# Substitutions in a minibinder against a Bacteroides DUF4248 protein

The target is a DUF4248 domain-containing protein from Bacteroides, and the sequence used may represent one domain of it. The site is largely helical, with adjoining loops, and mixes aromatic, aliphatic and charged side chains. All structures and binding outcomes described here come from computational prediction, not from measurement.

Target sequence: MEEKFKPKSYSKTELSRKYNPHLCDRSAQRTLMKWIEHNKELSEQLICTGFSKMDRLFTPRQVQLIVSFLGEP

Starting binder, 72 residues: GEEEDSDLTAEEIKEKLREVKKEMKELAREYIEKKKAGGGKDSDEEDEDYIDKLVSIKDRKMKLRKKLKKLS

Modelled complex:
């Protein structure tokens, strides 16, 4: 059975690695954050959920929001 | 270019999304091969070029997905 993505809480590092498993942690996180920043609707909605760049974790709600715009990893 | 984006059917958008997905996979393969050929160097400048390409492709993918949602 292939590993299925679960919409739960993930750290920035964990989620970034799922989207870009071949990049180092720094580059994977940078890519994910750039993808979010380039999507103005996603960025605005994330901010509305209380997201801060200083947060180390995405809540399950924030993960579902990201996946709805960017697609599953 | 042509103005096909405004007149695309859902099927045509799905086909373009498959092509974008393939393009992303090819870019990832190219990056891995480049890293192996460079002796595994950890270069921010090489990663930055790859990151910029990933962002550009993702942006195009998201625009197509948004159009597909509007048609459904």
């Amino acid at each position: 059975m292939e590993e299925k993505f679960k919409p739960k809480s993930y750290s920035k590092t964990e989620l970034s690695r799922k989207y870009n498993p071949h990049l180092c942690d720094r580059s994977a996180q940078r890519t994910l954050m750039k993808w979010i920043e380039h999507n103005k609707e996603l960025s605005e909605q994330l901010i509305c959920t209380g997201f801060s760049k200083m947060d180390r974790l995405f809540t399950p709600r924030q993960v579902q929001l990201i996946v709805s715009f960017l697609g599953e990893p | 270019g042509e103005e096909e984006d405004s007149d695309l059917t859902a099927e045509e958008i799905k086909e373009k999304l498959r092509e974008v997905k393939k393009e992303m996979k090819e870019l990832a393969r190219e990056y891995i091969e480049k890293k192996k050929a460079g002796g595994g160097k950890d270069s921010d400048e090489e990663d930055e070029d790859y990151i910029d390409k990933l962002v550009s492709i993702k942006d195009r993918k998201m625009k197509l997905r948004k159009k597909l949602k509007k048609l459904s």

Initially, the binder's first helix rests against target His22 and Leu23. Its second helix runs past target Ser27, Lys34, Trp35 and His38 toward Leu70. Each variant is built on the running best, beginning with this design.

## 1. K69R

Predicted binding after K69R is on par with that of the running best. Neither lysine nor arginine at this second-helix position holds a steady contact with the target, and the charge is unchanged. The substitution is not kept.

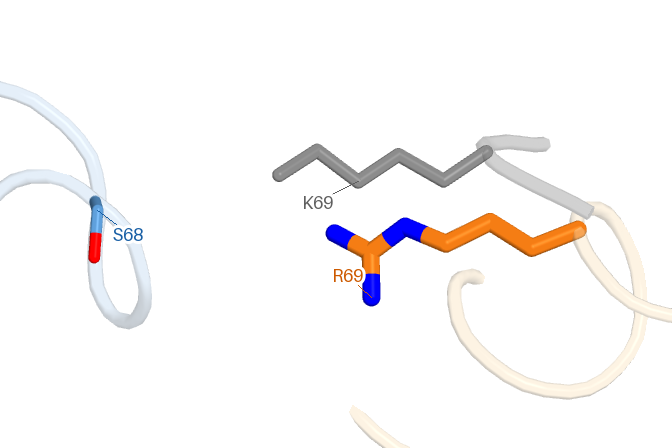
K69R near target Ser68, with the old side chain in gray, the new one in orange and target residues in blue. Each close-up shows one of several predicted models, with close polar atoms joined by dashes; the text counts only contacts that most of the models share.

## 2. Y50H/K61Y

The Y50H/K61Y variant is likely to bind far more avidly than the running best. In the second helix, binder Tyr50 lies against target Leu23, whereas the smaller His50 only grazes His22 and Leu23. Binder Lys61 has no steady partner, while Tyr61 brushes target Leu70 and Gly71.

Elsewhere, binder Met24 gains packing against target Trp35, and binder Met62 against Asn39. The helices may therefore seat better overall, although neither substitution can be credited alone. Both are carried forward.

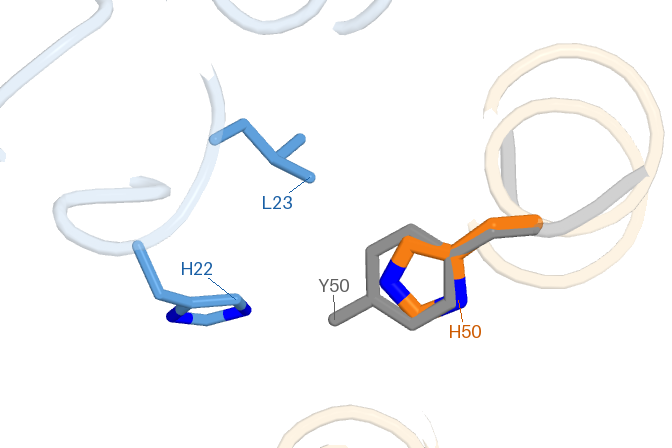
Y50H beside target His22 and Leu23.

## 3. D59S

D59S leaves predicted binding flat against the running best. Aspartate and serine at this second-helix position both make only glancing contact with target His38, suggesting that the negative charge contributes little. Binder Asp59 stays.

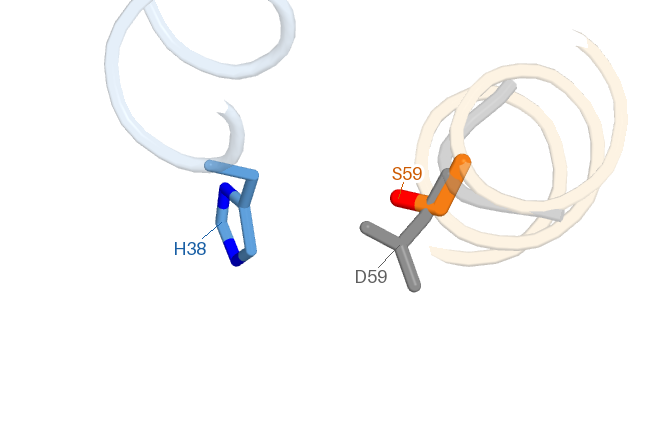
D59S beside target His38.

## 4. V55Y/K58S

Modelled binding after V55Y/K58S is worse than that of the running best. In the middle of the second helix, binder Tyr55 covers the same target residues as valine: Lys34, Trp35 and His38. Binder Ser58 hydrogen-bonds to target Trp35 but lacks the lysine's packing against Leu70 and its hydrogen bond to that residue's backbone.

Binder Leu54 also loses its backbone hydrogen bond to target Trp35, despite gains at binder His50 and Asp52. Serine's short reach or tyrosine's bulk could be responsible, and both are dropped.

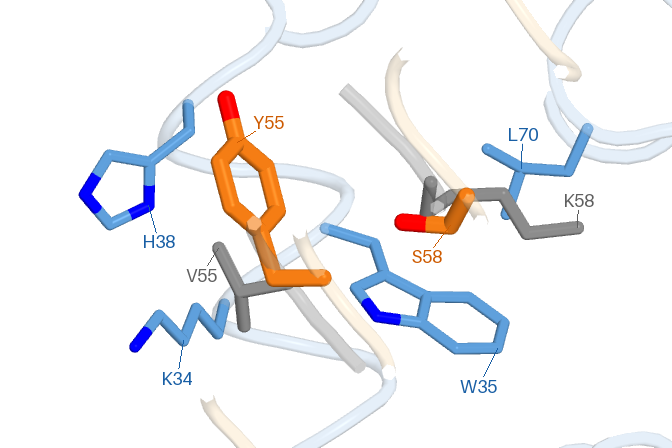
V55Y/K58S with target Lys34, Trp35, His38 and Leu70.

## 5. E48D

The E48D variant is expected to bind about as well as the running best. The shorter acid on the second helix still forms a salt bridge with target Arg30, so either length appears adequate. Binder Glu48 is retained.

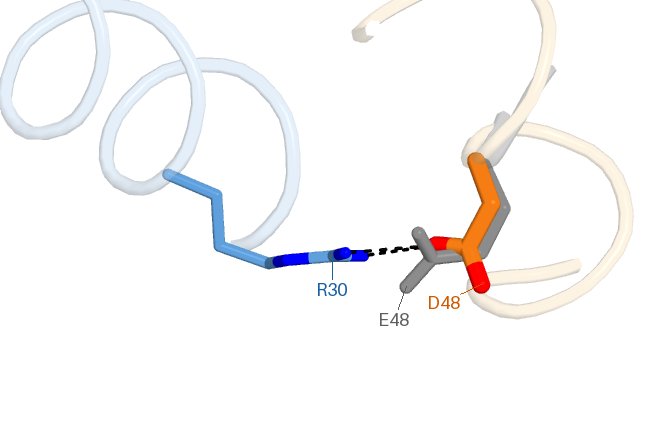
E48D beside target Arg30.

## 6. D59E

With D59E, computed binding holds level with the running best. The longer binder Glu59 packs against target His38 and hydrogen-bonds to it, where aspartate only skims it. Binder Asp44 meanwhile loses its salt bridge with target Arg26, which may offset the gain. The substitution is not adopted.

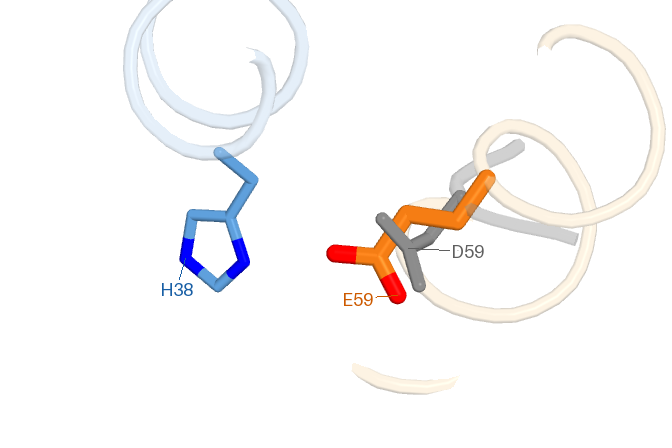
D59E beside target His38.

## 7. E48K/I51M/K58Q/Y61W

Predicted binding after E48K/I51M/K58Q/Y61W falls below that of the running best. All these positions lie on the second helix. Reversing the charge at binder position 48 removes the salt bridge with target Arg30. Binder Met51 keeps the isoleucine's contacts with target Arg30 and Lys34 but not Ser27, and binder Asp47 loses its hydrogen bond to that serine.

Binder Gln58 still lies against target Trp35 and Leu70, but the hydrogen bond to the Leu70 backbone now comes from binder Trp61 instead. The lost polar contacts plausibly explain the decline, though their shares cannot be separated. None of the substitutions is kept.

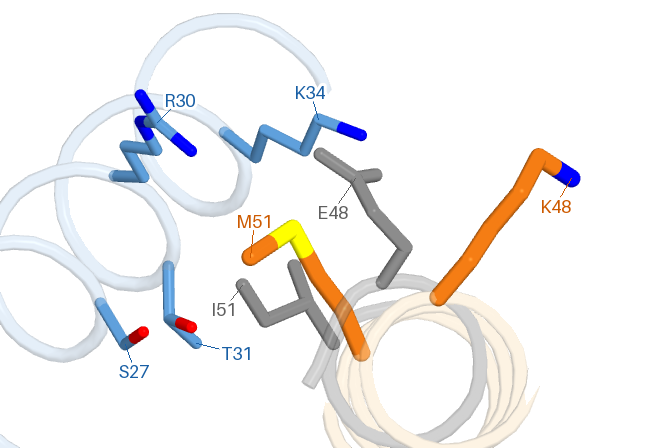
I51M/E48K with target Ser27, Arg30, Thr31 and Lys34.

## 8. K66R

The K66R variant is predicted to bind much like the running best. Late in the second helix, binder Arg66 turns the lysine's marginal contact with target Glu41 into a salt bridge, and binder Asp59 gains a hydrogen bond to target His38. Such polar contacts may add little if they compete with water. Binder Lys66 stays.

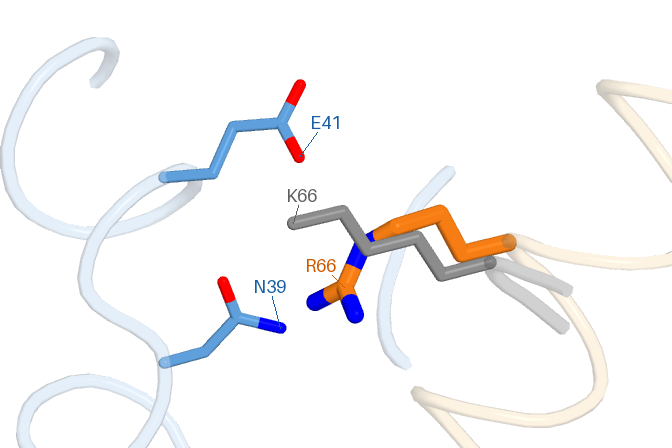
K66R near target Asn39 and Glu41.

## 9. D47E

D47E raises predicted binding above the running best. Both acids, early in the second helix, pack against target Ser27 and hydrogen-bond to it, while binder Asp44 loses its salt bridge with target Arg26. These contacts do not explain the gain, although glutamate generally suits a helix better than aspartate. D47E is carried forward.

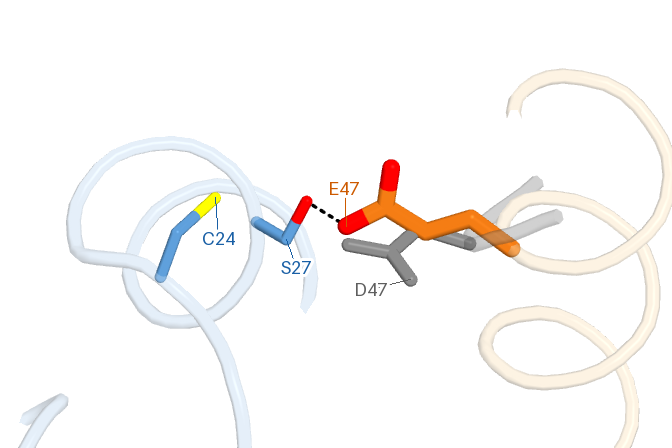
D47E near target Cys24 and Ser27.

## 10. D5Y/A28K/D59M/K69R

Computed binding after D5Y/A28K/D59M/K69R is better than that of the running best. Binder position 5, in a loop, has no steady target contact with either residue. In the first helix, binder Lys28 keeps the alanine's packing against target His22 and adds hydrogen bonds to Asn20 and the Tyr19 backbone. Binder Met59 settles against target His38, and binder Arg69 grazes target Glu41, Ser68 and Phe69.

Binder Tyr61 gains packing on target Gly71, while binder Tyr31, Glu47 and Arg65 lose some packing. The reach of Lys28 and the nonpolar surface of Met59 are plausible contributors, but neither is isolated. The whole set is carried forward.

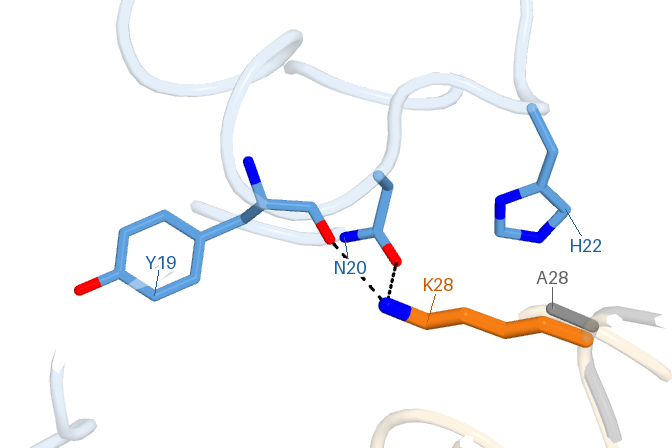
A28K with target Tyr19, Asn20 and His22.

## 11. K34R

The K34R variant is likely to bind about as well as the running best. This is the binder's own Lys34, in the first helix, and neither it nor arginine steadily contacts the target. Binder Glu47 regains packing on target Ser27 without evident benefit. The substitution is not kept.

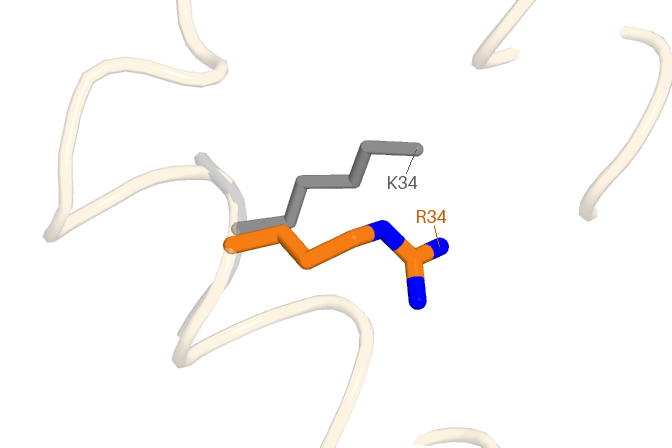
K34R on the binder, with no target residue close enough to be drawn.

## 12. K28F/Y61H

K28F/Y61H sends predicted binding far below the running best. Binder Phe28 still lies against target His22, but its ring cannot replace the lysine's hydrogen bonds to Asn20 and the Tyr19 backbone. Binder Tyr61 by now packs against target Leu70 and Gly71, whereas the smaller His61 only brushes Leu70.

Both ends of the interface thus lose contacts, and either may account for the drop, which occurs despite renewed packing by binder Tyr31 and Glu47. Both substitutions are discarded.

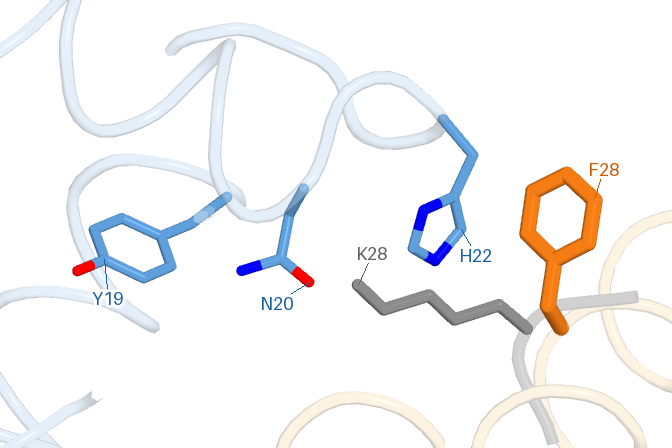
K28F with target Tyr19, Asn20 and His22.

## 13. R65M

Modelled binding after R65M matches that of the running best. Binder Arg65, late in the second helix, hydrogen-bonds to the backbone of target Ser68, while methionine finds no steady partner. That bond appears dispensable, but Arg65 remains in the design.

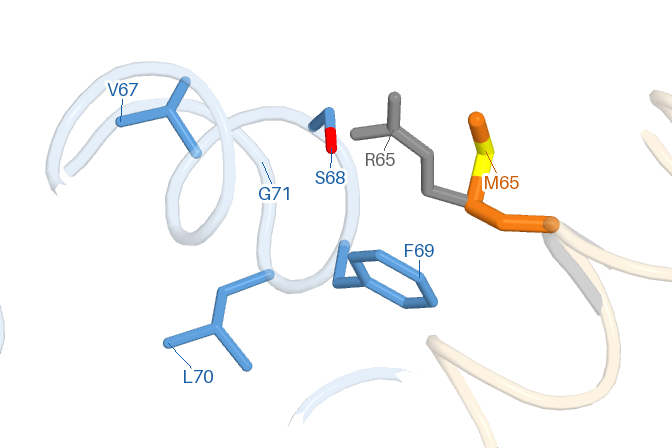
R65M near target residues Val67 to Gly71.

## 14. M62L/K66S

The M62L/K66S variant is expected to bind less avidly than the running best. Binder Met62 reaches from the second helix to target Asn39, Phe69 and Leu70, but the shorter, branched leucine meets only Leu70. Binder Ser66 gives up the lysine's slight contact with target Glu41.

Binder Lys28 and Leu54 also lose their hydrogen bonds, although binder Tyr31, Glu47 and Glu48 gain contacts. Reduced packing at position 62 is a reasonable explanation, but it is not tested alone. Neither substitution is kept.

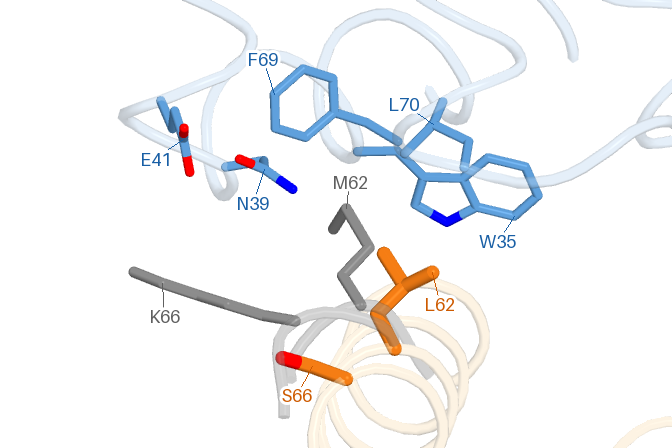
M62L/K66S with target Trp35, Asn39, Glu41, Phe69 and Leu70.

## 15. V55D

V55D lowers predicted binding relative to the running best. Binder Asp55 forms a salt bridge with target Lys34 and a hydrogen bond to Trp35, in place of the valine's packing against Lys34, Trp35 and His38. Farther away, binder Lys28 and His50 lose contacts with target His22, while binder Glu47 and Ile51 gain packing on Leu23.

The new polar bonds probably do not repay the loss of a snug nonpolar fit and the cost of stripping water from a charge. Binder Val55 is retained.

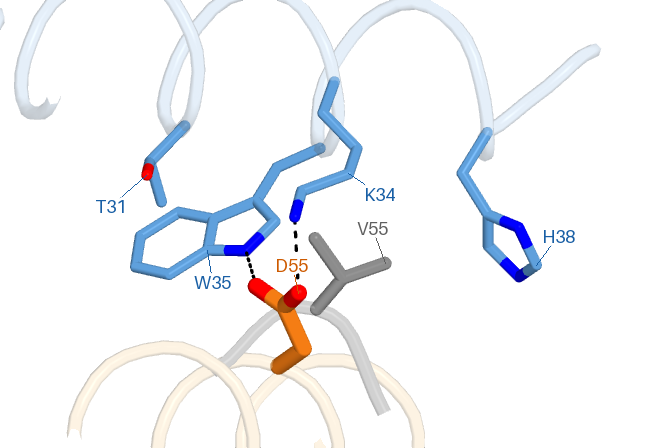
V55D with target Thr31, Lys34, Trp35 and His38.

## 16. K58F

Predicted binding after K58F is far worse than that of the running best. Binder Phe58 still packs against target Trp35 and Leu70 but cannot donate a hydrogen bond to the Leu70 backbone. Binder Leu54 loses its backbone bond to Trp35, binder Tyr61 its packing on Leu70, and binder Lys28 its bond to Asn20.

Lysine seems suited here because its slender chain lies along nonpolar surface while its amine reaches the backbone. The serine and glutamine variants also lack this bond and have weaker predicted binding, though they carry other substitutions. Binder Lys58 stays.

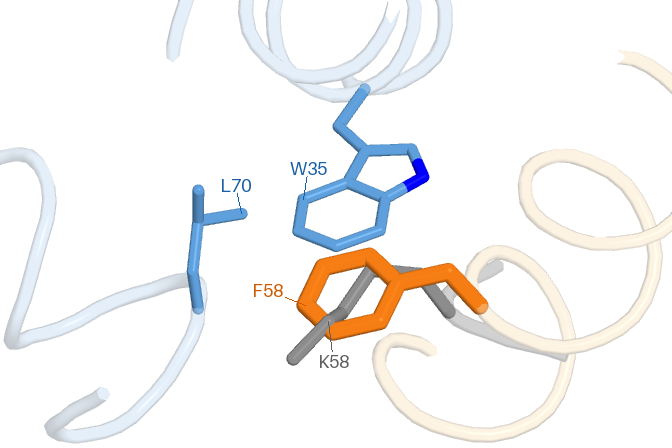
K58F with target Trp35 and Leu70.

## 17. K28R/K36A/H50Y/K63R

The K28R/K36A/H50Y/K63R variant is likely to bind less avidly than the running best. Binder Arg28 preserves the contacts with target Tyr19 and His22 but not the hydrogen bond to Asn20. Binder Tyr50 hydrogen-bonds to target His22, as His50 now does, and adds packing on His22 and Leu23. Binder positions 36 and 63, in the first and second helices respectively, have no steady target contact before or after.

Binder Ile51 loses packing on target Ser27, and binder Leu54 on Thr31. The larger residues may shift the helices, but no single cause is established. The set is dropped.

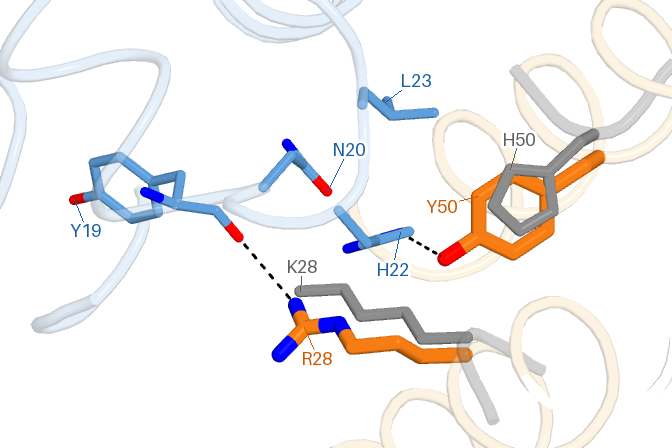
K28R/H50Y with target Tyr19, Asn20, His22 and Leu23.

## 18. D42V

D42V brings computed binding above the running best. Neither aspartate nor valine at this binder loop position steadily contacts the target. Binder Tyr31 regains packing on target Leu23, but it also does so in variants that fare worse, so the contacts leave the gain unexplained. The substitution is kept.

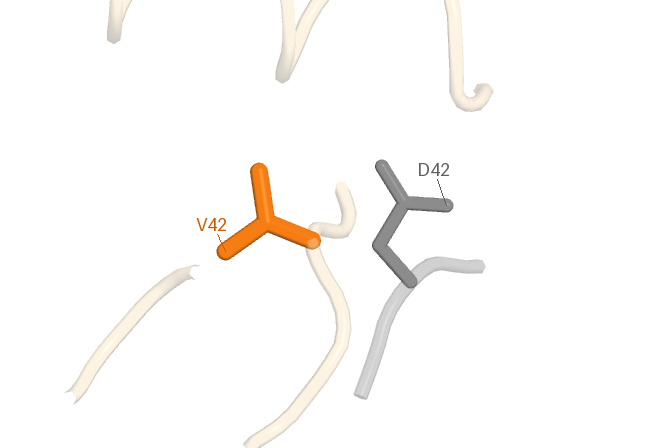
D42V on the binder, with no target residue close enough to be drawn.

## Final design

The best design overall carries D5Y/A28K/D42V/D47E/Y50H/D59M/K61Y/K69R. It is predicted to bind far better than the starting design, and its interface is modelled with confidence.

Final sequence: GEEEYSDLTAEEIKEKLREVKKEMKELKREYIEKKKAGGGKVSDEEEEDHIDKLVSIKMRYMKLRKKLRKLS

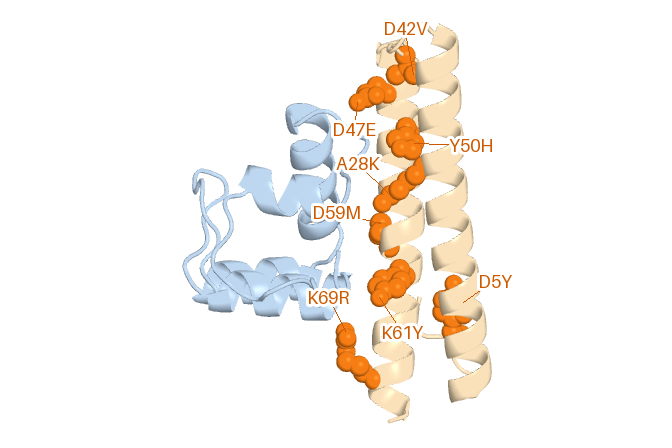
The final complex, with the target in pale blue, the binder in pale orange and the side chains that differ from the start as orange spheres.

## What the target wants from a binder

The predictions favor a close fit of the binder's second helix against target Lys34, Trp35, His38 and Leu70. The clearest preferences, each tested singly, are for lysine at binder position 58, which combines packing with a hydrogen bond to the Leu70 backbone, and for compact, nonpolar valine at 55. Binder Ile51 and Leu54 extend this nonpolar face. Binder Met59, Tyr61 and Met62 cover target His38, Asn39 and Phe69 to Gly71, although their support comes from combined substitutions.

Around target Tyr19 to Leu23, the favored designs use a long hydrogen-bond donor, lysine, at binder position 28, together with Tyr31, Ile32 and His50. Glutamate is preferred to aspartate at binder position 47, facing target Ser27, while either acid serves at 48, facing Arg30.

The predictions argue against an acid at binder position 55 and a phenyl ring at 58. Less conclusively, they disfavor reversing the charge at 48, removing the donor at 28, or shortening the side chains at 61 and 62. Exchanging polar contacts at binder positions 59, 65 and 66 makes little difference, so an extra salt bridge or hydrogen bond is not by itself a sign of stronger predicted binding.